# Editing a minibinder against a bacterial PD(D/E)XK endonuclease domain

The target is a bacterial PD(D/E)XK endonuclease domain-containing protein.

Target sequence: MEKIKREMLGIASEFAVASELGRRNIYAQPTFGHQKRTDLLIFNDTGNLLRVEAKGKQGTQWPNCKGISDRNSILVLVDFKAKEDIERPDFYILTLDDWLEFLQSVLQRFPNKGIEIDSDNCPVWTKQVKNGKPYMGCGITVKDVAHHKEKWDKIQALLK

Starting minibinder: MSFEKFLDSLFDAEITAQEAIEKLKKFAAKNNGEVSSSGKVVLTKEEMKEVAKKLKEDDSDFAFELEILLAFDGLEGAEEFEKLLNEN

Modelled complex:
Amino acid sequence: MEKIKREMLGIASEFAVASELGRRNIYAQPTFGHQKRTDLLIFNDTGNLLRVEAKGKQGTQWPNCKGISDRNSILVLVDFKAKEDIERPDFYILTLDDWLEFLQSVLQRFPNKGIEIDSDNCPVWTKQVKNGKPYMGCGITVKDVAHHKEKWDKIQALLK
Amino acid sequence: MSFEKFLDSLFDAEITAQEAIEKLKKFAAKNNGEVSSSGKVVLTKEEMKEVAKKLKEDDSDFAFELEILLAFDGLEGAEEFEKLLNEN
């Protein structure tokens, strides 16, 4: 399959997630305009809001993932690597607790990088600075999240 | 292992760009005998040219992120390296 342009990869990922949710009878409304780490909105029957970020890859990593800010947010990682146009991508569903667990593994892997977790649960690499600003976010590989594959029930549980 | 083969192995591995920087440091320390006191990657001029060439040829998400992280003070001589990236 031809390489997806970077700009289109985000669109492909967002709509792939919305499609999977729709197949499970969950209507996810796409956001228009820029919303911080929120691509889709889901409302439960009681009017509570669940925010979803979709992040896609077609190579070896999901780059620059900023994570999950609170318990009403979900991160869905979408993997198009080695997928033909007739195949579904792979999906990995992370809750806040899953994100925080992943961050602990990052801190263990990079103990000397001065990584700090900010108020939005984003890793900040205080020793990697350009123009007075530290690098924010983290790469993720399939190995990091393999046990979260196709765990859509996490979203259904949060909607109850 | 030659630097070119080592570099190709980084781009084929299932690793993050942050992990790749750590592997570059280890390679440089082992083969060049040089370790930055600031924790930056120290490469020879020829090694920097090979990295720049690989980054220009490869438009993967890994290559894009590695280029960003090297610019975030991940490489000794980042100004010289940016010149190499901007050459045709």
């Amino acid at each position: 399959m031809e390489k997806i342009k970077r700009e289109m990869l985000g669109i492909a990922s967002e709509f792939a997630v919305a499609s999977e949710l729709g197949r499970r009878n969950i209507y996810a409304q796409p956001t228009f305009g820029h919303q911080k780490r929120t691509d889709l909105l889901i409302f439960n029957d009681t009017g509570n809001l669940l925010r979803v970020e979709a992040k896609g890859k077609q190579g070896t990593q999901w780059p620059n993932c900023k994570g999950i800010s609170d318990r009403n947010s979900i991160l869905v990682l979408v993997d198009f690597k080695a997928k033909e146009d007739i195949e579904r991508p792979d999906f990995y569903i992370l809750t806040l607790d899953d994100w925080l667990e992943f961050l602990q593994s990052v801190l263990q892997r990079f103990p000397n990088k001065g990584i700090e977790i900010d108020s939005d649960n984003c890793p900040v690499w205080t020793k990697q600075v350009k123009n007075g600003k530290p690098y924010m976010g983290c790469g993720i590989t399939v190995k990091d999240v393999a046990h979260h594959k196709e765990k859509w029930d996490k979203i259904q549980a949060l909607l109850k | 292992m030659s630097f070119e083969k080592f570099l190709d192995s980084l781009f084929d591995a299932e690793i993050t760009a942050q992990e790749a920087i750590e592997k570059l440091k280890k390679f440089a320390a082992k083969n060049n005998g040089e370790v930055s006191s600031s924790g930056k990657v120290v490469l020879t001029k020829e090694e920097m040219k090979e990295v720049a060439k690989k980054l220009k040829e490869d438009d993967s998400d890994f290559a894009f992120e590695l280029e960003i992280l090297l610019a975030f003070d991940g490489l000794e001589g980042a100004e010289e390296f940016e010149k190499l990236l901007n050459e045709n």

All structures and binding outcomes here come from prediction rather than experiment.

## Helix 4 and the loop before helix 2

What does Phe64Gln do to predicted affinity for the target? It raises it. In the binder's helix 4, Phe64 rests against target Arg6, whereas glutamine hydrogen-bonds to it, and binder Asp61 gains a salt bridge to the same arginine. Polar partners seem to suit this charged side chain. The variant becomes the parent sequence.

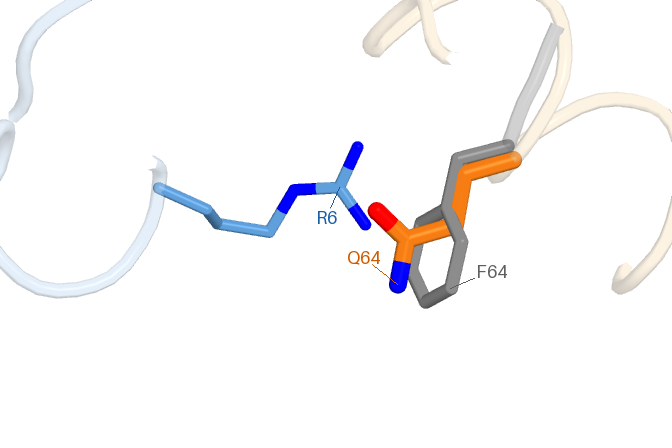
Phe64Gln beside target Arg6, with the old side chain gray, the new one orange and target residues blue. Dashes in these pictures mark polar contacts in a single prediction; the text goes by what most predictions agree on, which may be fewer bonds.

Is Glu65Ile likely to strengthen binding? No, it is predicted to weaken it greatly. Binder Glu65 lies against target Pro63 and Tyr135 and hydrogen-bonds to the tyrosine. Isoleucine cannot make that bond, which may be why no reliable complex emerges. The parent sequence stands.

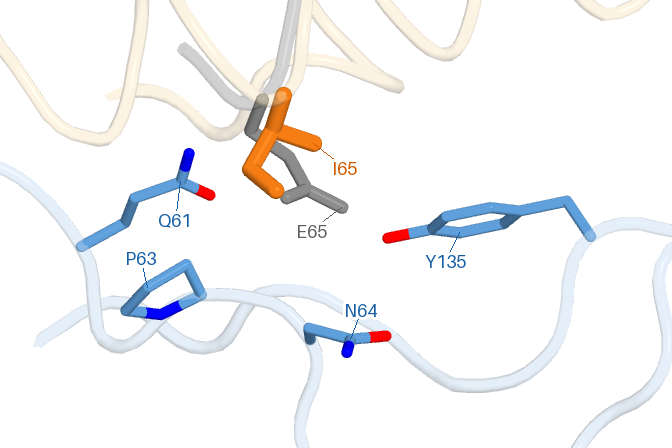
Glu65Ile with target Gln61, Pro63, Asn64 and Tyr135.

Does Ile15Val favour binding or disfavour it? In the model it strongly disfavours it, so the edit is dropped. Binder Ile15 only grazes target Thr60, Gln61 and Thr141, and valine still grazes the last two. However, binder Glu14 loses its packing against target Thr60, and binder Thr16 slips off target Gly139 and Ile140. Isoleucine may hold this loop in position, a role that new contacts from binder Asp59 and Asp61 apparently cannot replace.

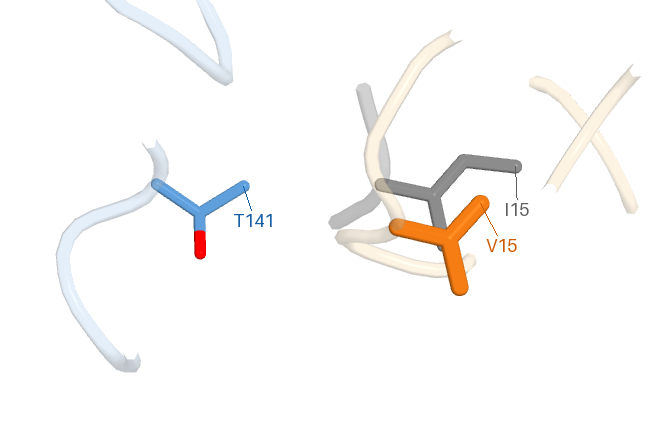
Ile15Val near target Thr141.

## The target's lysines and the end of helix 4

What is the expected affinity change for the variant with Glu14Arg, Leu69Lys and Glu82Asp? A large decrease, with no dependable docking, and it is discarded. In the parent sequence, Glu14 and Glu82 form salt bridges with target Lys81 and Lys130 respectively, while Leu69 leans on target Tyr135. The edits reverse one charge, shorten another acid and add a charge at a hydrophobic contact. Any of these could be responsible.

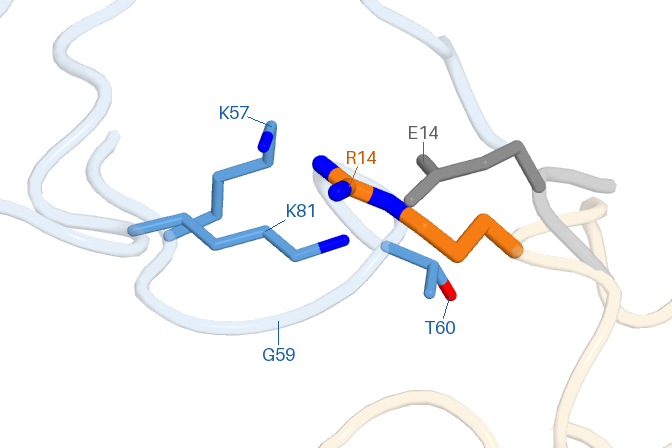
Glu14Arg laid onto the earlier design's pose, with target Lys57, Gly59, Thr60 and Lys81.

What do Thr16Asp, Ala71Leu and Phe72Glu together do to predicted affinity? They lower it, and none is kept. The binder docks differently. Its residue 16 moves from target Gly139 and Ile140 to Thr60 and Gln61, and its residue 71 leaves target Lys130 to brush Lys113. Binder Phe72 had lain across target Gln128, Val129, Lys130, Pro134 and Tyr135, whereas Glu72 touches Phe110 and forms a salt bridge with Arg109. The shift cannot be pinned on one edit.

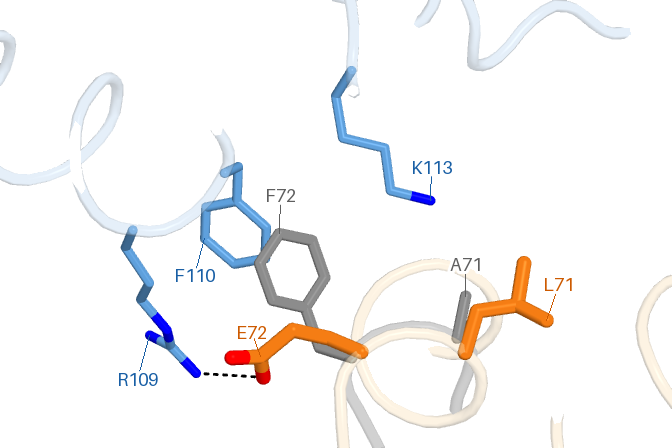
Phe72Glu and Ala71Leu with target Arg109, Phe110 and Lys113, the old binder laid onto the new pose.

Is Phe72Ser likely to strengthen binding? No, the prediction is about neutral. Serine gives up much of the ring's packing, but keeps the backbone hydrogen bond with target Val129 and the contact with Lys130. It also hydrogen-bonds to target Gln128, as does the backbone of binder Leu69, while binder Gln18 loses its bond there. These exchanges may roughly cancel. The parent sequence retains Phe72.

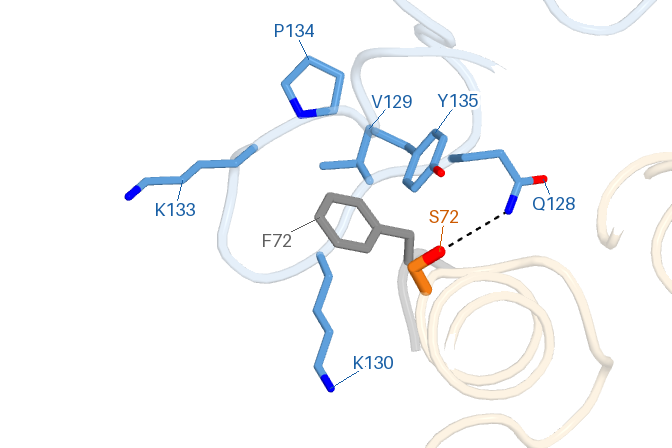
Phe72Ser with target Gln128, Val129, Lys130, Pro134 and Tyr135.

## Around target Gln61, Phe110 and Gly139

Does Phe62Ala favour predicted binding or disfavour it? Neither, it seems, and Phe62 stays. Both side chains at this helix 4 position only skim target Thr60 and Gln61, so the ring probably contributes little directly. Backbone hydrogen bonds from binder Ala17 and Phe72 disappear, as does binder Glu22's packing on target Phe110, without evident cost.

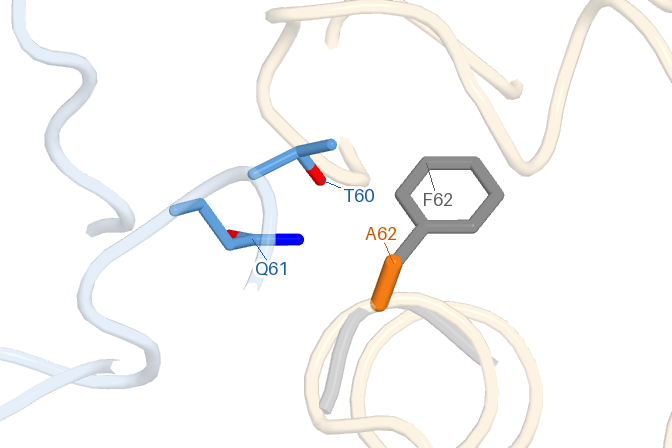
Phe62Ala beside target Thr60 and Gln61.

What is the expected affinity change for the Gln18Leu variant? A steep decrease, so it is set aside. Gln18, in the binder's helix 2, nestles against target Phe110 and Trp125 and hydrogen-bonds to Gln128. Leucine might seem suited to aromatic neighbours, yet the model cannot place this variant convincingly. Glutamine's reach and polar tip probably both matter.

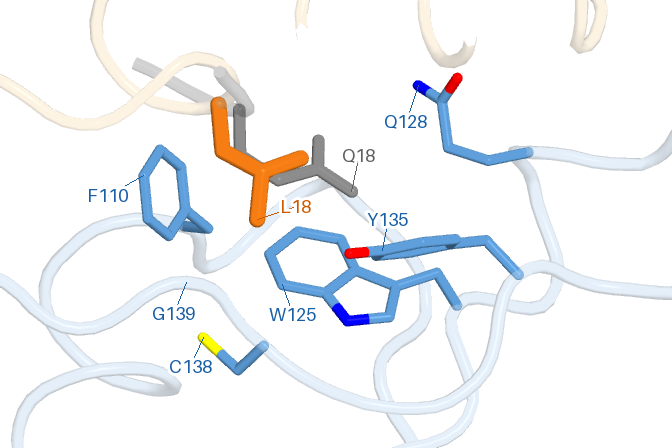
Gln18Leu with target Phe110, Trp125, Gln128 and Tyr135.

What does Thr16Gln do to predicted affinity? It lowers it sharply, and the parent sequence is unchanged. Binder Thr16 sits against target Gly139 and Ile140, while the glutamine variant finds no trustworthy binding position. Glycine permits a close approach to the target's backbone, which may leave too little room for a longer side chain.

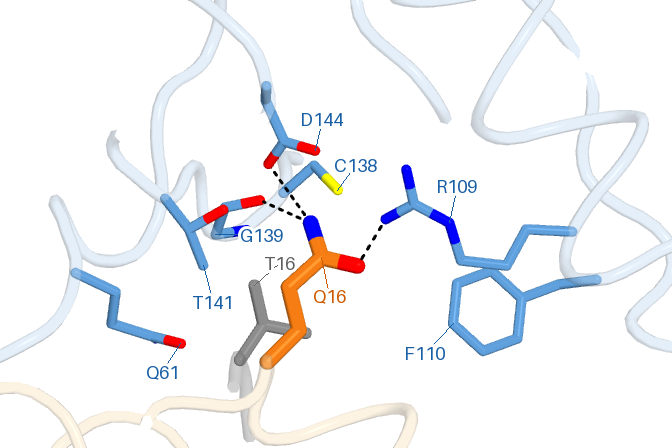
Thr16Gln with target Gln61, Phe110, Gly139 and Thr141.

Is Thr16Ser likely to strengthen binding? No, it is predicted to be roughly neutral. Serine still touches target Gly139, though no longer Ile140, and binder Gln18 trades its hydrogen bond with target Gln128 for one with the Gly139 backbone. This fits a site that accepts small, uncharged side chains. Thr16 is retained.

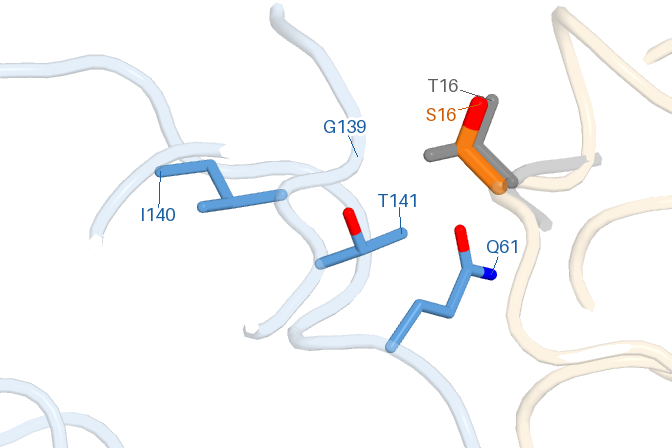
Thr16Ser with target Gln61, Gly139, Ile140 and Thr141.

## Around target Arg6, Thr60 and Gln61

Do Ala13Leu, Gln64Ala and Glu82Met together favour binding or disfavour it? They heavily disfavour it in the prediction, which yields no credible complex. Leucine adds bulk where binder Ala13 just reaches target Thr60. Ala64 cannot make glutamine's hydrogen bond to target Arg6, nor Met82 glutamate's salt bridge to target Lys130. Their separate costs are unknown, and all are dropped.

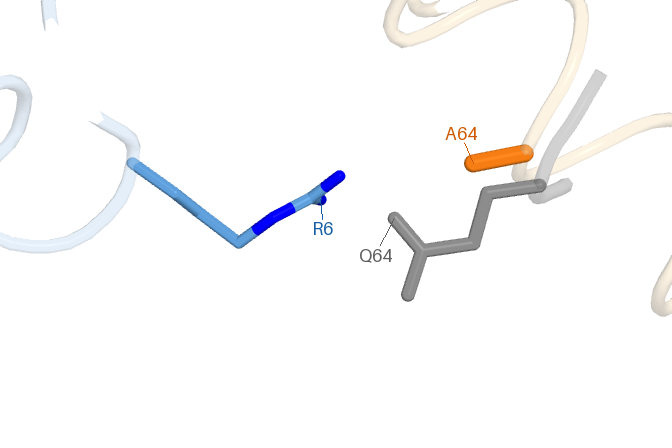
Gln64Ala beside target Arg6.

What is the expected affinity change for the Ala17Asp variant? An increase. Binder Ala17, in helix 2, hydrogen-bonds to target Gln61 through its backbone alone. Aspartate keeps that bond, adds another and lies against the glutamine, which binder Phe62 now also contacts closely. A short carboxylate seems well matched to the glutamine's amide. This variant becomes the parent sequence.

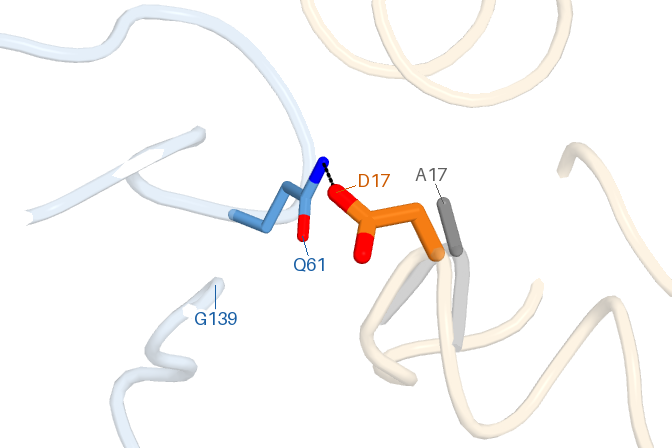
Ala17Asp with target Gln61 and Gly139.

## The target loop from Gln128 to Tyr135

What do Ile68Asn, Ala71Glu and Phe72Tyr together do to predicted affinity? They lower it greatly, leaving the docking uncertain, and the variant is discarded. Binder Ile68 had touched target Tyr135, Ala71 had touched target Lys130, and Phe72 had spread across this loop. All three replacements are more polar, which could disrupt that packing, but no single edit can be blamed.

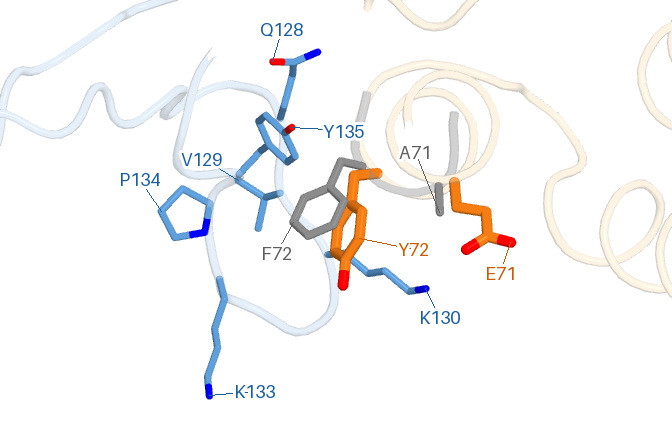
Phe72Tyr and Ala71Glu laid onto the earlier design's pose, with target Gln128, Val129, Lys130, Pro134 and Tyr135.

Are Ala13Ser, Ala71Glu and Asp73Thr together likely to strengthen binding? Yes, according to the prediction. Binder Ser13 grazes target Thr60 just as alanine did. Glu71 keeps alanine's contact with target Lys130 and adds a salt bridge, while Thr73 hydrogen-bonds to target Gln128 where aspartate had no steady partner. Binder Gln64 also settles against target Arg6. The new polar bonds plausibly help, though credit belongs to the set, and Ala71Glu evidently need not be harmful. All three edits enter the parent sequence.

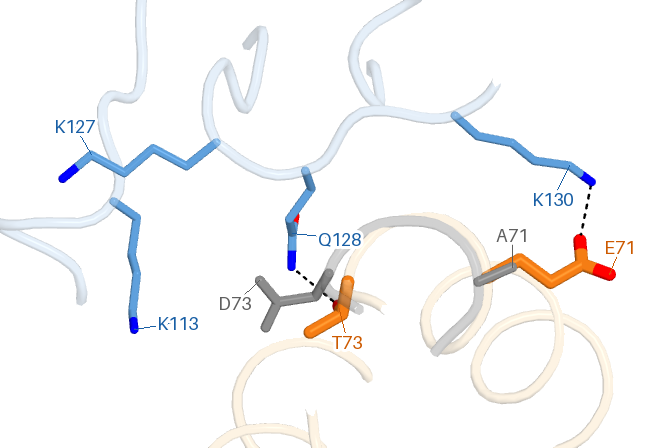
Ala71Glu and Asp73Thr with target Lys113, Lys127, Gln128 and Lys130.

Does Phe72Ser favour binding or disfavour it in this parent sequence? The model disfavours it, so Phe72 stays. Of the ring's contacts, serine keeps only target Gln128, and this time the backbone bond with Val129 goes too. Binder Thr73 switches from target Gln128 to the backbone of Lys127 and Val129. The earlier compensation seems to be missing, suggesting that this edit's effect depends on its neighbours.

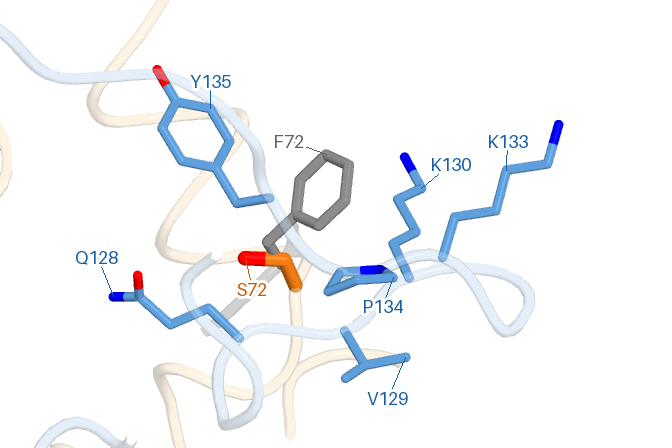
Phe72Ser with target Gln128, Val129, Lys130, Pro134 and Tyr135.

## Binder glutamates facing Tyr135 and Arg109

What is the expected affinity change for the Glu65Val variant? A large decrease, with no reliable bound arrangement, and it is not kept. Binder Glu65 now touches target Pro63, Asn64 and Tyr135 and still hydrogen-bonds to the tyrosine. Like isoleucine, valine lacks a polar tip and branches near the backbone, which is also unfavourable in a helix.

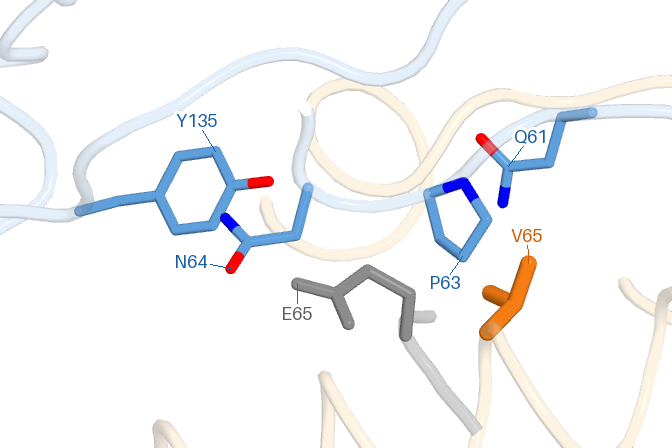
Glu65Val with target Gln61, Pro63, Asn64 and Tyr135.

What does Glu19Lys do to predicted affinity? It lowers it drastically, and the parent sequence stands. Glu19, in the binder's helix 2, forms a salt bridge with target Arg109 and rests on Phe110. Lysine would turn that attraction into repulsion, probably explaining why the model cannot settle on a complex.

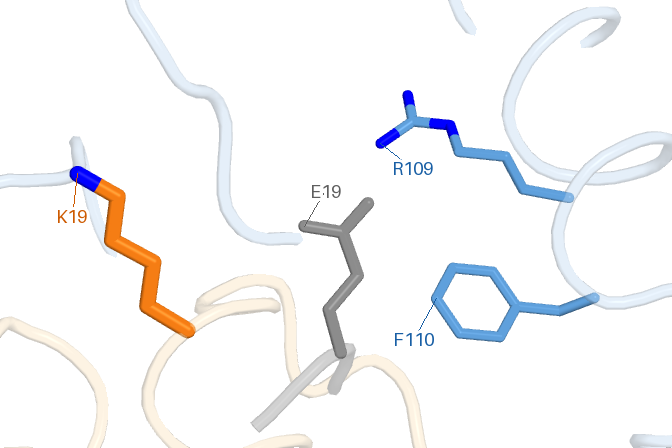
Glu19Lys laid onto the earlier design's pose, with target Arg109 and Phe110.

## What the target wants from a binder

The best design carries Ala13Ser, Ala17Asp, Phe64Gln, Ala71Glu and Asp73Thr. Its interface is modelled with confidence, and its predicted binding is far better than the starting design's.

Final sequence: MSFEKFLDSLFDSEITDQEAIEKLKKFAAKNNGEVSSSGKVVLTKEEMKEVAKKLKEDDSDFAQELEILLEFTGLEGAEEFEKLLNEN

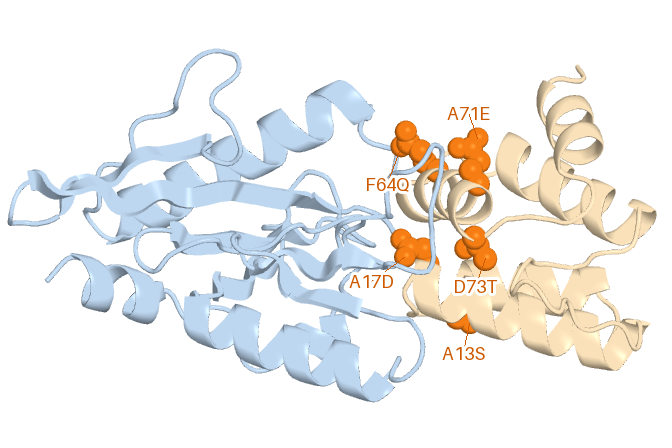
The whole final complex, with the target pale blue, the binder pale orange and side chains that differ from the start as orange spheres.

The predictions favour acidic and polar side chains facing the target's basic residues. Binder Glu19 pairs with target Arg109, Glu14 with Lys81, Glu22 with Lys113 and Glu71 with Lys130, while binder Asp59, Asp61 and Gln64 gather around target Arg6. Only some of these positions were tested alone.

They also favour side chains that both pack and hydrogen-bond: binder Asp17 at target Gln61, Gln18 between Phe110, Trp125 and Gln128, and Glu65 at Tyr135. Binder Thr73 adds a bond to target Gln128. Position 15 prefers isoleucine to valine, and position 16 suits threonine or serine. Phenylalanine is the safer choice at 72, whereas the ring at 62 appeared dispensable when tested.

The predictions argue against hydrophobic replacements at binder positions 18 and 65, a long side chain at 16 and a positive charge at 19.